Edits to a minibinder against RlpA

The target is the endolytic peptidoglycan transglycosylase RlpA from Pseudomonadota.

Target sequence: MNLPSRATALLLVSASMVLASCGTDKVRDGPPRSGSGSVAELPADAVPRTEPRSRYGNGPVYEVFGKRYTVMNDGAGYRERGVASWYGKKFHGNLTAMREPYDMYAMTAAHKSLPLPSYVRVRNLSNDRSVIVRVNDRGPFVDNRIIDLSYSAALKLDMVRDGTSLVEVEVIESSSSPGDQPTRQTTAAPPRSSAQASTVRNQIFIQVGAFGSRDNADRRLALLRAGGIGTGFVFEDPSVAPVLYRVRVGPVNGVEHYDLLVAELEKLGIDDPYLVTQ

Starting binder sequence: DEISEEELKEKEKKFLKKLSKKKEKLDEEENKELVELFRLRMKLNGFEDDEEYLELNRYAKSKLVAYLYFKEEDRGKVFKELNDLMEKYLKENK

The predicted pose of the binder on its target:
Amino acid sequence: MNLPSRATALLLVSASMVLASCGTDKVRDGPPRSGSGSVAELPADAVPRTEPRSRYGNGPVYEVFGKRYTVMNDGAGYRERGVASWYGKKFHGNLTAMREPYDMYAMTAAHKSLPLPSYVRVRNLSNDRSVIVRVNDRGPFVDNRIIDLSYSAALKLDMVRDGTSLVEVEVIESSSSPGDQPTRQTTAAPPRSSAQASTVRNQIFIQVGAFGSRDNADRRLALLRAGGIGTGFVFEDPSVAPVLYRVRVGPVNGVEHYDLLVAELEKLGIDDPYLVTQ
Amino acid sequence: DEISEEELKEKEKKFLKKLSKKKEKLDEEENKELVELFRLRMKLNGFEDDEEYLELNRYAKSKLVAYLYFKEEDRGKVFKELNDLMEKYLKENK
């Protein structure tokens, strides 16, 4: 416990190098199996189903160089926003934490704490493309990264060129029985058949407070400005009663900018940034 | 023989710092040190008999080292080699 911030700092520096390597991966490291570059030619999303908890990869706790991770007993209700990356192509064929071969053409992902296997929807916050993947691996083990996607999943989300993306990850609770085909539209999070070819572009912000009074929102905004963050503003949210004054920073221009802003917010004692779109 | 949490954290930090520069391969001494740090951590945490904990710890440590400290083209091979090395250690100490 006494070293998580220092180990985190070391990992952050090294993690930037790792993610930059993934971020430069075009479809050049080897030929794709088939028709890459077209969303219509990519594999269908994973089909959520009830599977037994894997014997492998589900120890209740594990530790990686001073950072401890707890594996969830149940993923129900999990929803998180953060940074996604994708596997380098040279991992193709290596066994995942479930002892399944990583297949870069399958719709799979790695997660630090969800039960294996789990099914999740991943939505790219910038373009609203979304996919369903089967979580069958552990990782990524770098700070500020919440999920590591297969090549095909990343391609469907239009994030391969950048190597990383800001996403929302949500567990899909499955009620499928082995004999039912298909039941995707009856779950709480209905599956989507594939990422859409979308031209939607959202502006992304970091919410750093929600206050019942404008004075408190203004104090938070002043803290940001005194700390050198000049892109803060107050958004008056009329959709709730009584009205909330939300303090936001942005727009966020990609993952690198997000990482810098989070680091600056941590220096100001703001440790729970929340990604929002407008 | 009984290492403290603080002493082990410092040894782990020094090992990672030694590897923070780009590496093409761990040499024999570095492999031995990685295995010894793994042994010490498993003992300190009291999970020597929990095969799922041992396996997941070995997997995750190997994956992190391969990702952080090796060229992309070598990472899959290095990951497998490190994972196998620590698995062999677990068998020899059961």

All structures and outcomes described here are computed predictions, and none has been tested by experiment.

When the binder's Lys61 to Trp is introduced, the predicted complex is tighter. Both residues hydrogen bond to the backbone of target Glu63 and contact target Phe65, but tryptophan also reaches target Val64. The pose shifts, and binder Phe15 now meets target Phe65 too. The broad indole ring probably covers this hydrophobic patch better than lysine does. This candidate becomes the working design.

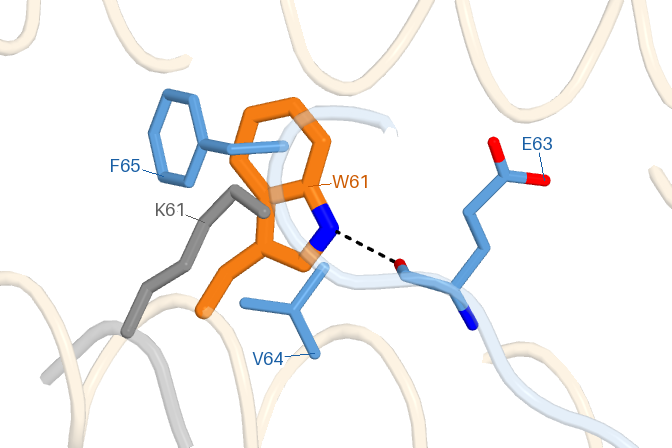
Lys61 to Trp beside target Glu63, Val64 and Phe65, with the old side chain gray, the new one orange and target residues blue. These views use one predicted model apiece and draw its polar contacts as dashes; only those that persist from model to model count as bonds in the text.

With Trp61 to Met, Lys63 to Asp, Leu64 to Phe and Tyr67 to Arg, the binder's predicted hold loosens. Met61 retains target Phe65 but loses Val64 and the backbone hydrogen bond. Asp63 gives up the lysine's bonds to target Tyr87, Asp137 and Arg138, replacing a charge that complements Asp137 with one that does not. Phe64 keeps the leucine's partners, and Arg67 turns a hydrogen bond to target Asp148 into a salt bridge. The losses at 61 and 63 are plausible causes, though neither is isolated. The edits are dropped.

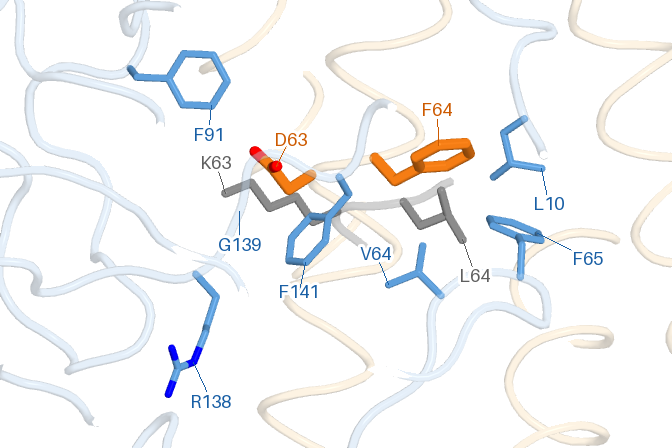
Leu64 to Phe and Lys63 to Asp, with target residues including Val64, Phe65, Arg138 and Phe141.

As a variant of the working design, Leu64 to Phe alone is predicted to bind about equally well. Either side chain lies against target Val64, Phe65 and Phe141, so this surface appears to accept both aliphatic and aromatic groups. The edit, which by itself cannot account for the preceding loss, is not kept.

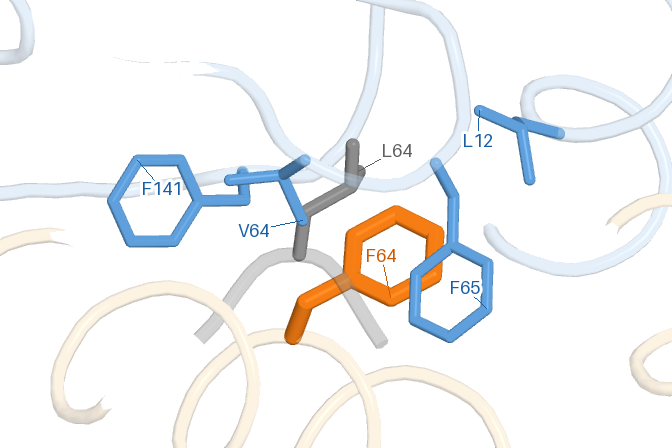
Leu64 to Phe among target Leu12, Val64, Phe65 and Phe141.

For Glu5 to Ser, Lys13 to Ala, Glu52 to Ala and Ala60 to Gly, predicted target engagement is comparable to that of the working design. Ser5 removes a negative charge near target Glu63, while Ala52 forfeits a salt bridge to target Arg55. Position 13 has no stable contact either way. Gly60 only grazes the target, where alanine rests on its Tyr62 and Phe141. These effects may be small or may cancel, and the working design stands.

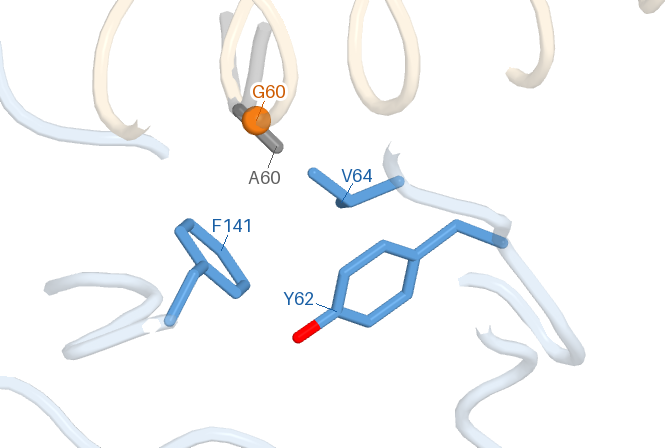
Ala60 to Gly near target Tyr62, Val64 and Phe141.

When Glu12 to Asn, Glu52 to Gln, Tyr59 to Met and Phe79 to Leu are introduced, the predicted complex is far weaker, and no reliable binding arrangement emerges. In the working design, Glu12 contacts target Phe65 and Gly66, Glu52 pairs with target Arg55, and Phe79 lies on target Phe91 and Asn94. Tyr59 sits against target Thr96 and Ala97 and hydrogen bonds to Asp137, a bond methionine cannot reproduce. That makes it a reasonable suspect, but the edits are not separated, and all are discarded.

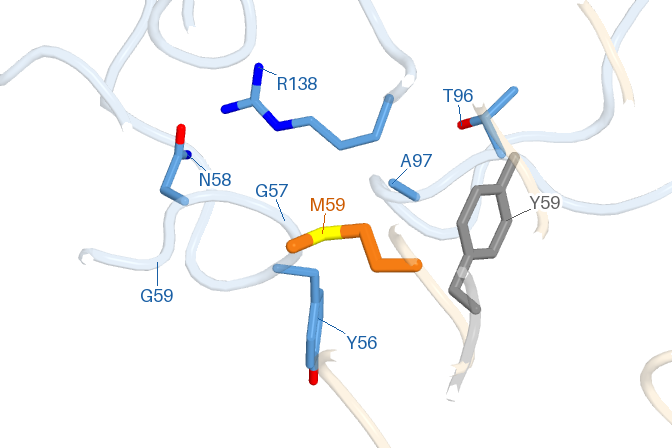
Tyr59 to Met overlaid on the earlier pose, with target residues including Thr96, Ala97 and Arg138.

With Ala60 to Phe, the modelled hold loosens greatly, and the binder cannot be placed with confidence. The alanine methyl on the binder's third helix fits against target Tyr62 and Phe141. A phenyl ring is probably too large for that space and keeps the helix from seating. Alanine stays.

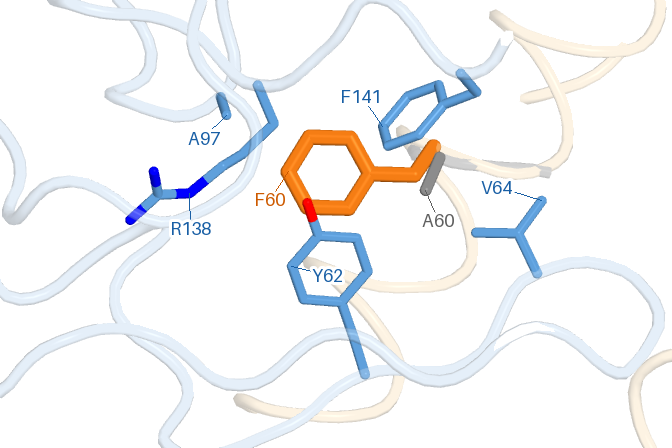
Ala60 to Phe overlaid on the earlier pose, among target Tyr62, Val64, Ala97, Arg138 and Phe141.

As a variant of the working design, Leu16 to His is a weaker predicted binder. The pose shifts, yet this first-helix position touches target Phe65 both before and after. The contacts therefore do not explain the decline. Leucine is retained.

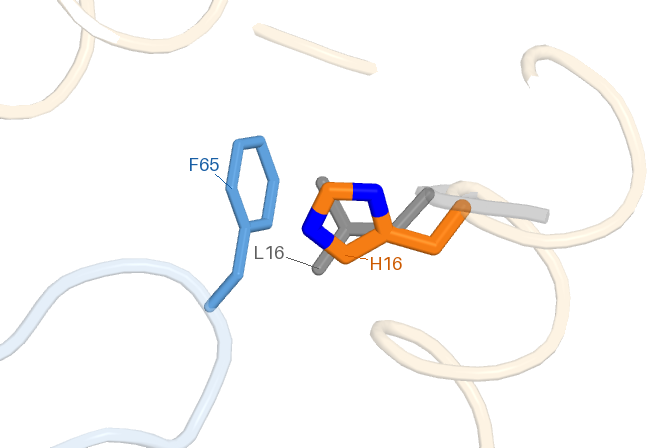
Leu16 to His beside target Phe65, with the old binder overlaid on the new pose.

For Lys9 to Arg, Asn57 to Ser, Leu64 to Phe and Gly76 to Ser, predicted target engagement improves. Gly76 offers target Asn94 only a backbone hydrogen bond, whereas Ser76 bonds to Asn94 and the backbone of target Lys90 and packs against Lys90 and Phe91. Ser57 keeps the bond to the backbone of target Glu63 while moving its packing from Tyr62 to Glu63. Phe64 has the same partners as leucine, and Arg9 makes no lasting contact. As the pose shifts, binder Met42 and Tyr53 reach target Glu63, although binder Arg41 loses its salt bridge there. The added contacts at 76 may help, but the gain belongs to the set, which becomes the working design.

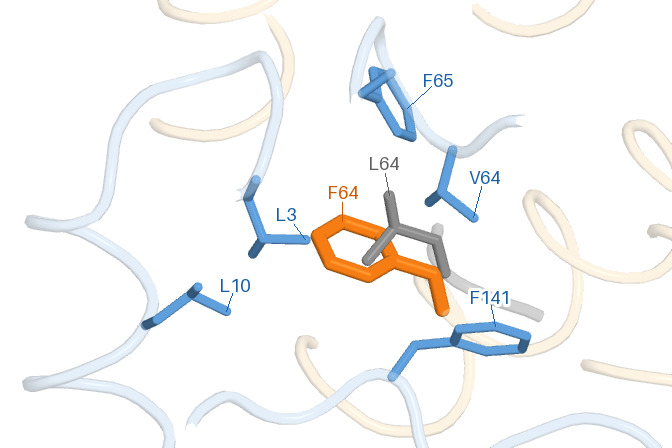
Leu64 to Phe with target Leu3, Leu10, Val64, Phe65 and Phe141.

When Met42 to His, Glu52 to His, Ala60 to Val and Lys63 to His are introduced, the predicted complex is much weaker. His42 leaves target Glu63, while His52 gains contact with target Arg55. Val60 adds target Val64 to its neighbors but may crowd the site, as phenylalanine seemed to. His63, shorter than lysine and mostly uncharged, loses the salt bridge to target Asp137 and the bond to the Arg138 backbone. Several causes are thus possible, and no edit is kept.

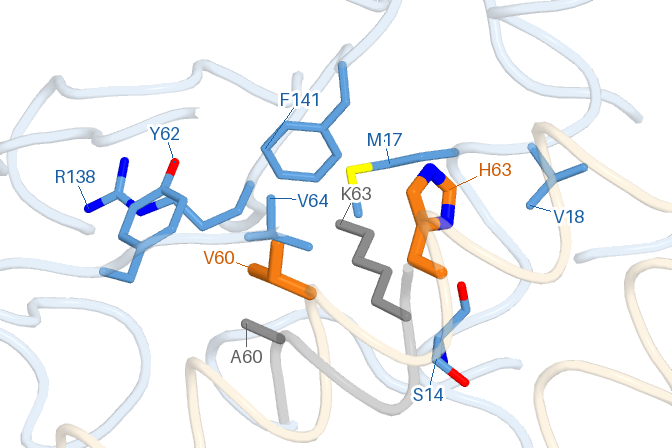
Lys63 to His and Ala60 to Val, with target residues including Tyr62, Val64, Arg138 and Phe141.

With Glu6 to Ile, Glu12 to Arg, Arg41 to Lys and Tyr69 to Trp, the predicted hold loosens sharply and the binder adopts a different pose. Arg12 loses target Phe65, and Lys41 only brushes target Glu63, where arginine lay against both Glu63 and Gly66. Position 6 remains free of steady contacts. Trp69 finds new partners in target Cys22 and Gly23, which apparently do not compensate. The working design is unchanged.

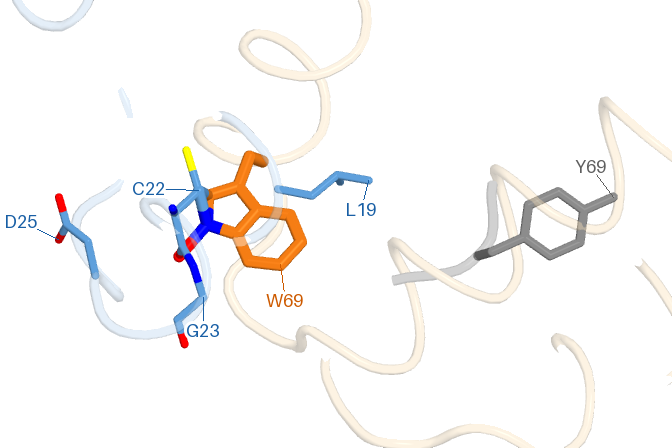
Tyr69 to Trp near target Leu19, Cys22, Gly23 and Asp25, with the old binder overlaid on the new pose.

As a variant of the working design, Glu10 to Lys is an equally effective binder in the prediction. Neither residue makes steady contact with the target, which probably explains why reversing the charge matters so little. The edit is not adopted.

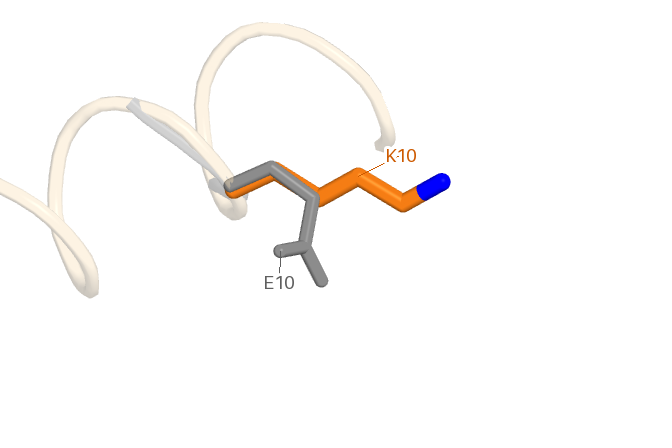
Glu10 to Lys, with the old binder overlaid on the new pose and no target residue near enough to draw.

For Leu16 to Lys, predicted target engagement is about the same. Lysine still contacts target Phe65, perhaps through its methylene groups, although the pose shifts and binder Leu68 loses target Val142. The earlier result with histidine therefore does not imply that this position must be strictly hydrophobic. Leucine remains.

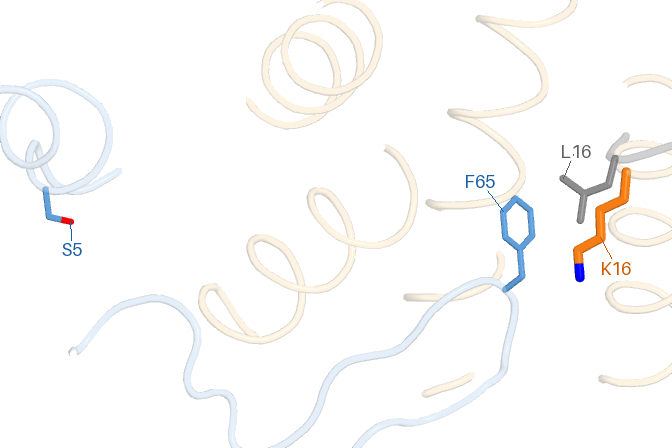
Leu16 to Lys near target Ser5 and Phe65.

When Glu52 to Phe, Tyr67 to Gln, Leu68 to Asp and Glu73 to Gly are introduced, the predicted complex is far weaker and has no dependable pose. The two glutamates are peripheral in the working design, whereas Tyr67 rests on target Phe91 and Leu68 on target Val142. Placing polar groups against these nonpolar partners is a likely cost, and glycine may also destabilize the fourth helix. The set is discarded.

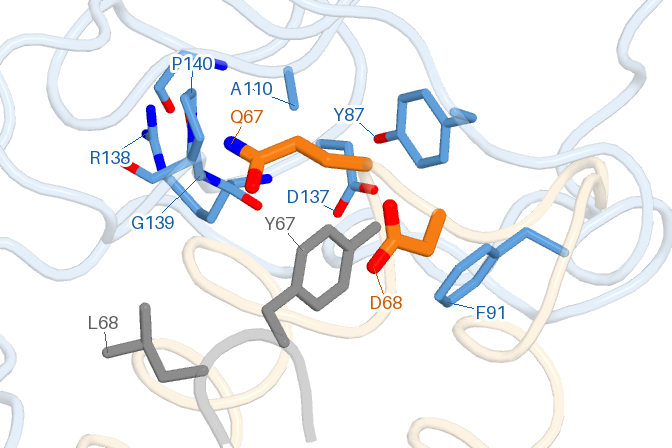
Leu68 to Asp and Tyr67 to Gln overlaid on the earlier pose, with target residues including Tyr87, Phe91, Asp137 and Arg138.

With Leu34 to Phe, the binder's predicted hold tightens. From the second helix, leucine hardly reaches target Phe65, while phenylalanine packs against it. The larger ring seems to close a gap around a target residue already bordered by binder Leu16, Trp61, Phe64 and Val65. This candidate becomes the working design.

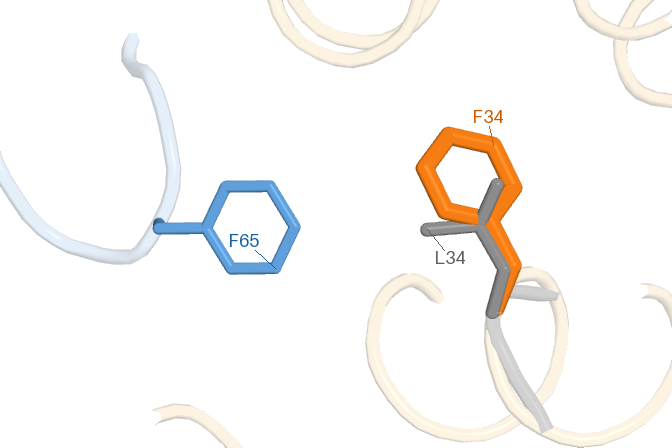
Leu34 to Phe beside target Phe65, with the old binder overlaid on the new pose.

As a variant of the working design, Tyr67 to Ala is a far weaker predicted binder, for which no convincing pose is found. The tyrosine ring lies against target Phe91, and a methyl group is unlikely to span that distance. Because the edit is made alone, it points to this side chain as an important support for the complex. Tyrosine is kept.

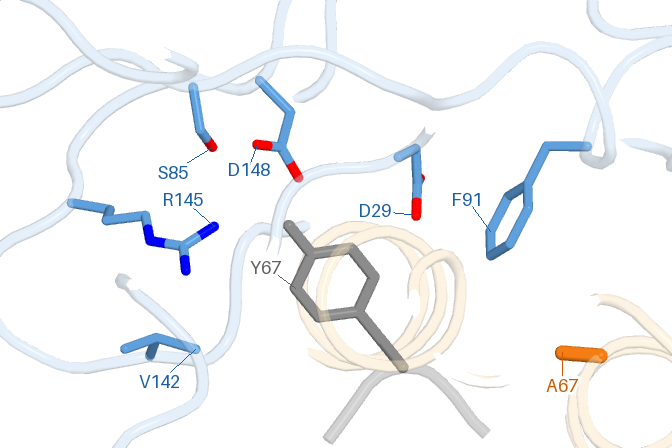
Tyr67 to Ala overlaid on the earlier pose, with target residues including Phe91, Val142 and Asp148.

For Glu55 to Asp, Ser57 to Gly, Leu68 to Ile and Arg75 to Lys, predicted target engagement is comparable. Asp55 preserves the salt bridge to target Arg99. Lys75 stays on target Phe91 but loses the pairing with target Asp29, Gly57 gives up target Glu63, and Ile68 only skims target Phe141 and Val142. The lost contacts appear dispensable in this combination, but the edits bring no gain and are not kept.

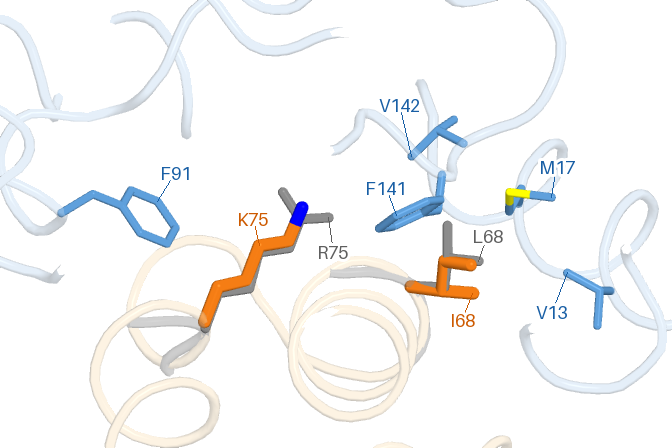
Leu68 to Ile and Arg75 to Lys near target Phe91, Phe141 and Val142, with the old binder overlaid on the new pose.

When Arg58 to Ser is introduced, the predicted complex is essentially no different in strength. Serine removes a positive charge near target Arg99 and makes no stable contact itself. The pose shifts, and binder Asn45 loses its hydrogen bond to target Glu63. Any repulsion relieved may be minor or offset, and arginine stays.

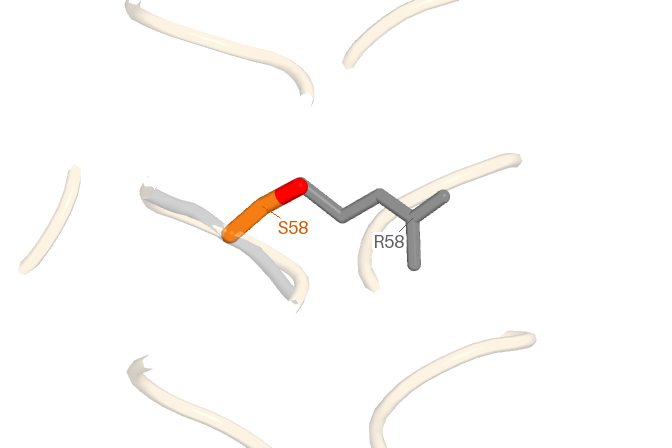
Arg58 to Ser, with the old binder overlaid on the new pose and no target residue within drawing range.

The best design overall carries Lys9 to Arg, Leu34 to Phe, Asn57 to Ser, Lys61 to Trp, Leu64 to Phe and Gly76 to Ser. It is predicted to bind far better than the starting design, with a confidently modelled interface.

Final binder sequence: DEISEEELREKEKKFLKKLSKKKEKLDEEENKEFVELFRLRMKLNGFEDDEEYLELSRYAWSKFVAYLYFKEEDRSKVFKELNDLMEKYLKENK

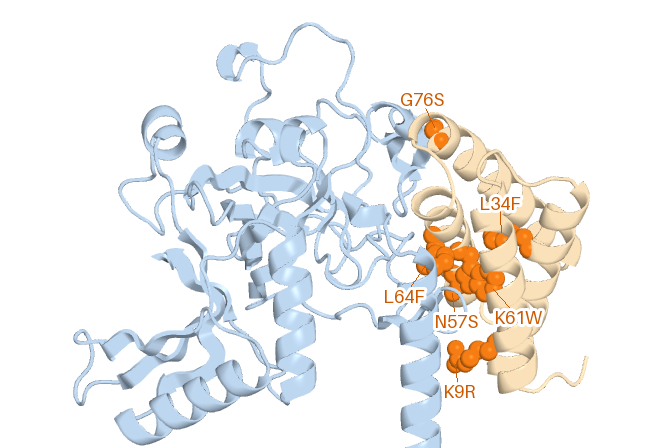
The final complex, with the target pale blue, the binder pale orange and side chains that differ from the start shown as orange spheres.

The predictions favor a binder whose third helix carries the interface and whose hydrophobic side chains enclose target Val64 and Phe65. Trp at binder position 61 and Phe at 34 each help as single edits, while 64 accepts Leu or Phe. They also favor Tyr67 against target Phe91 and a small residue at 60, facing target Tyr62 and Phe141. Support from combined edits is less direct, but suggests keeping binder Tyr59 and Lys63 as partners for target Asp137, a nonpolar residue at 68 near target Val142, and Ser76 beside target Lys90 and Asn94. Binder positions 10 and 58 tolerate the charge changes tried. The changes to avoid, according to the predictions, are bulk at 60, truncation at 67, histidine at 16 and, more tentatively, loss of the positive charge at 63.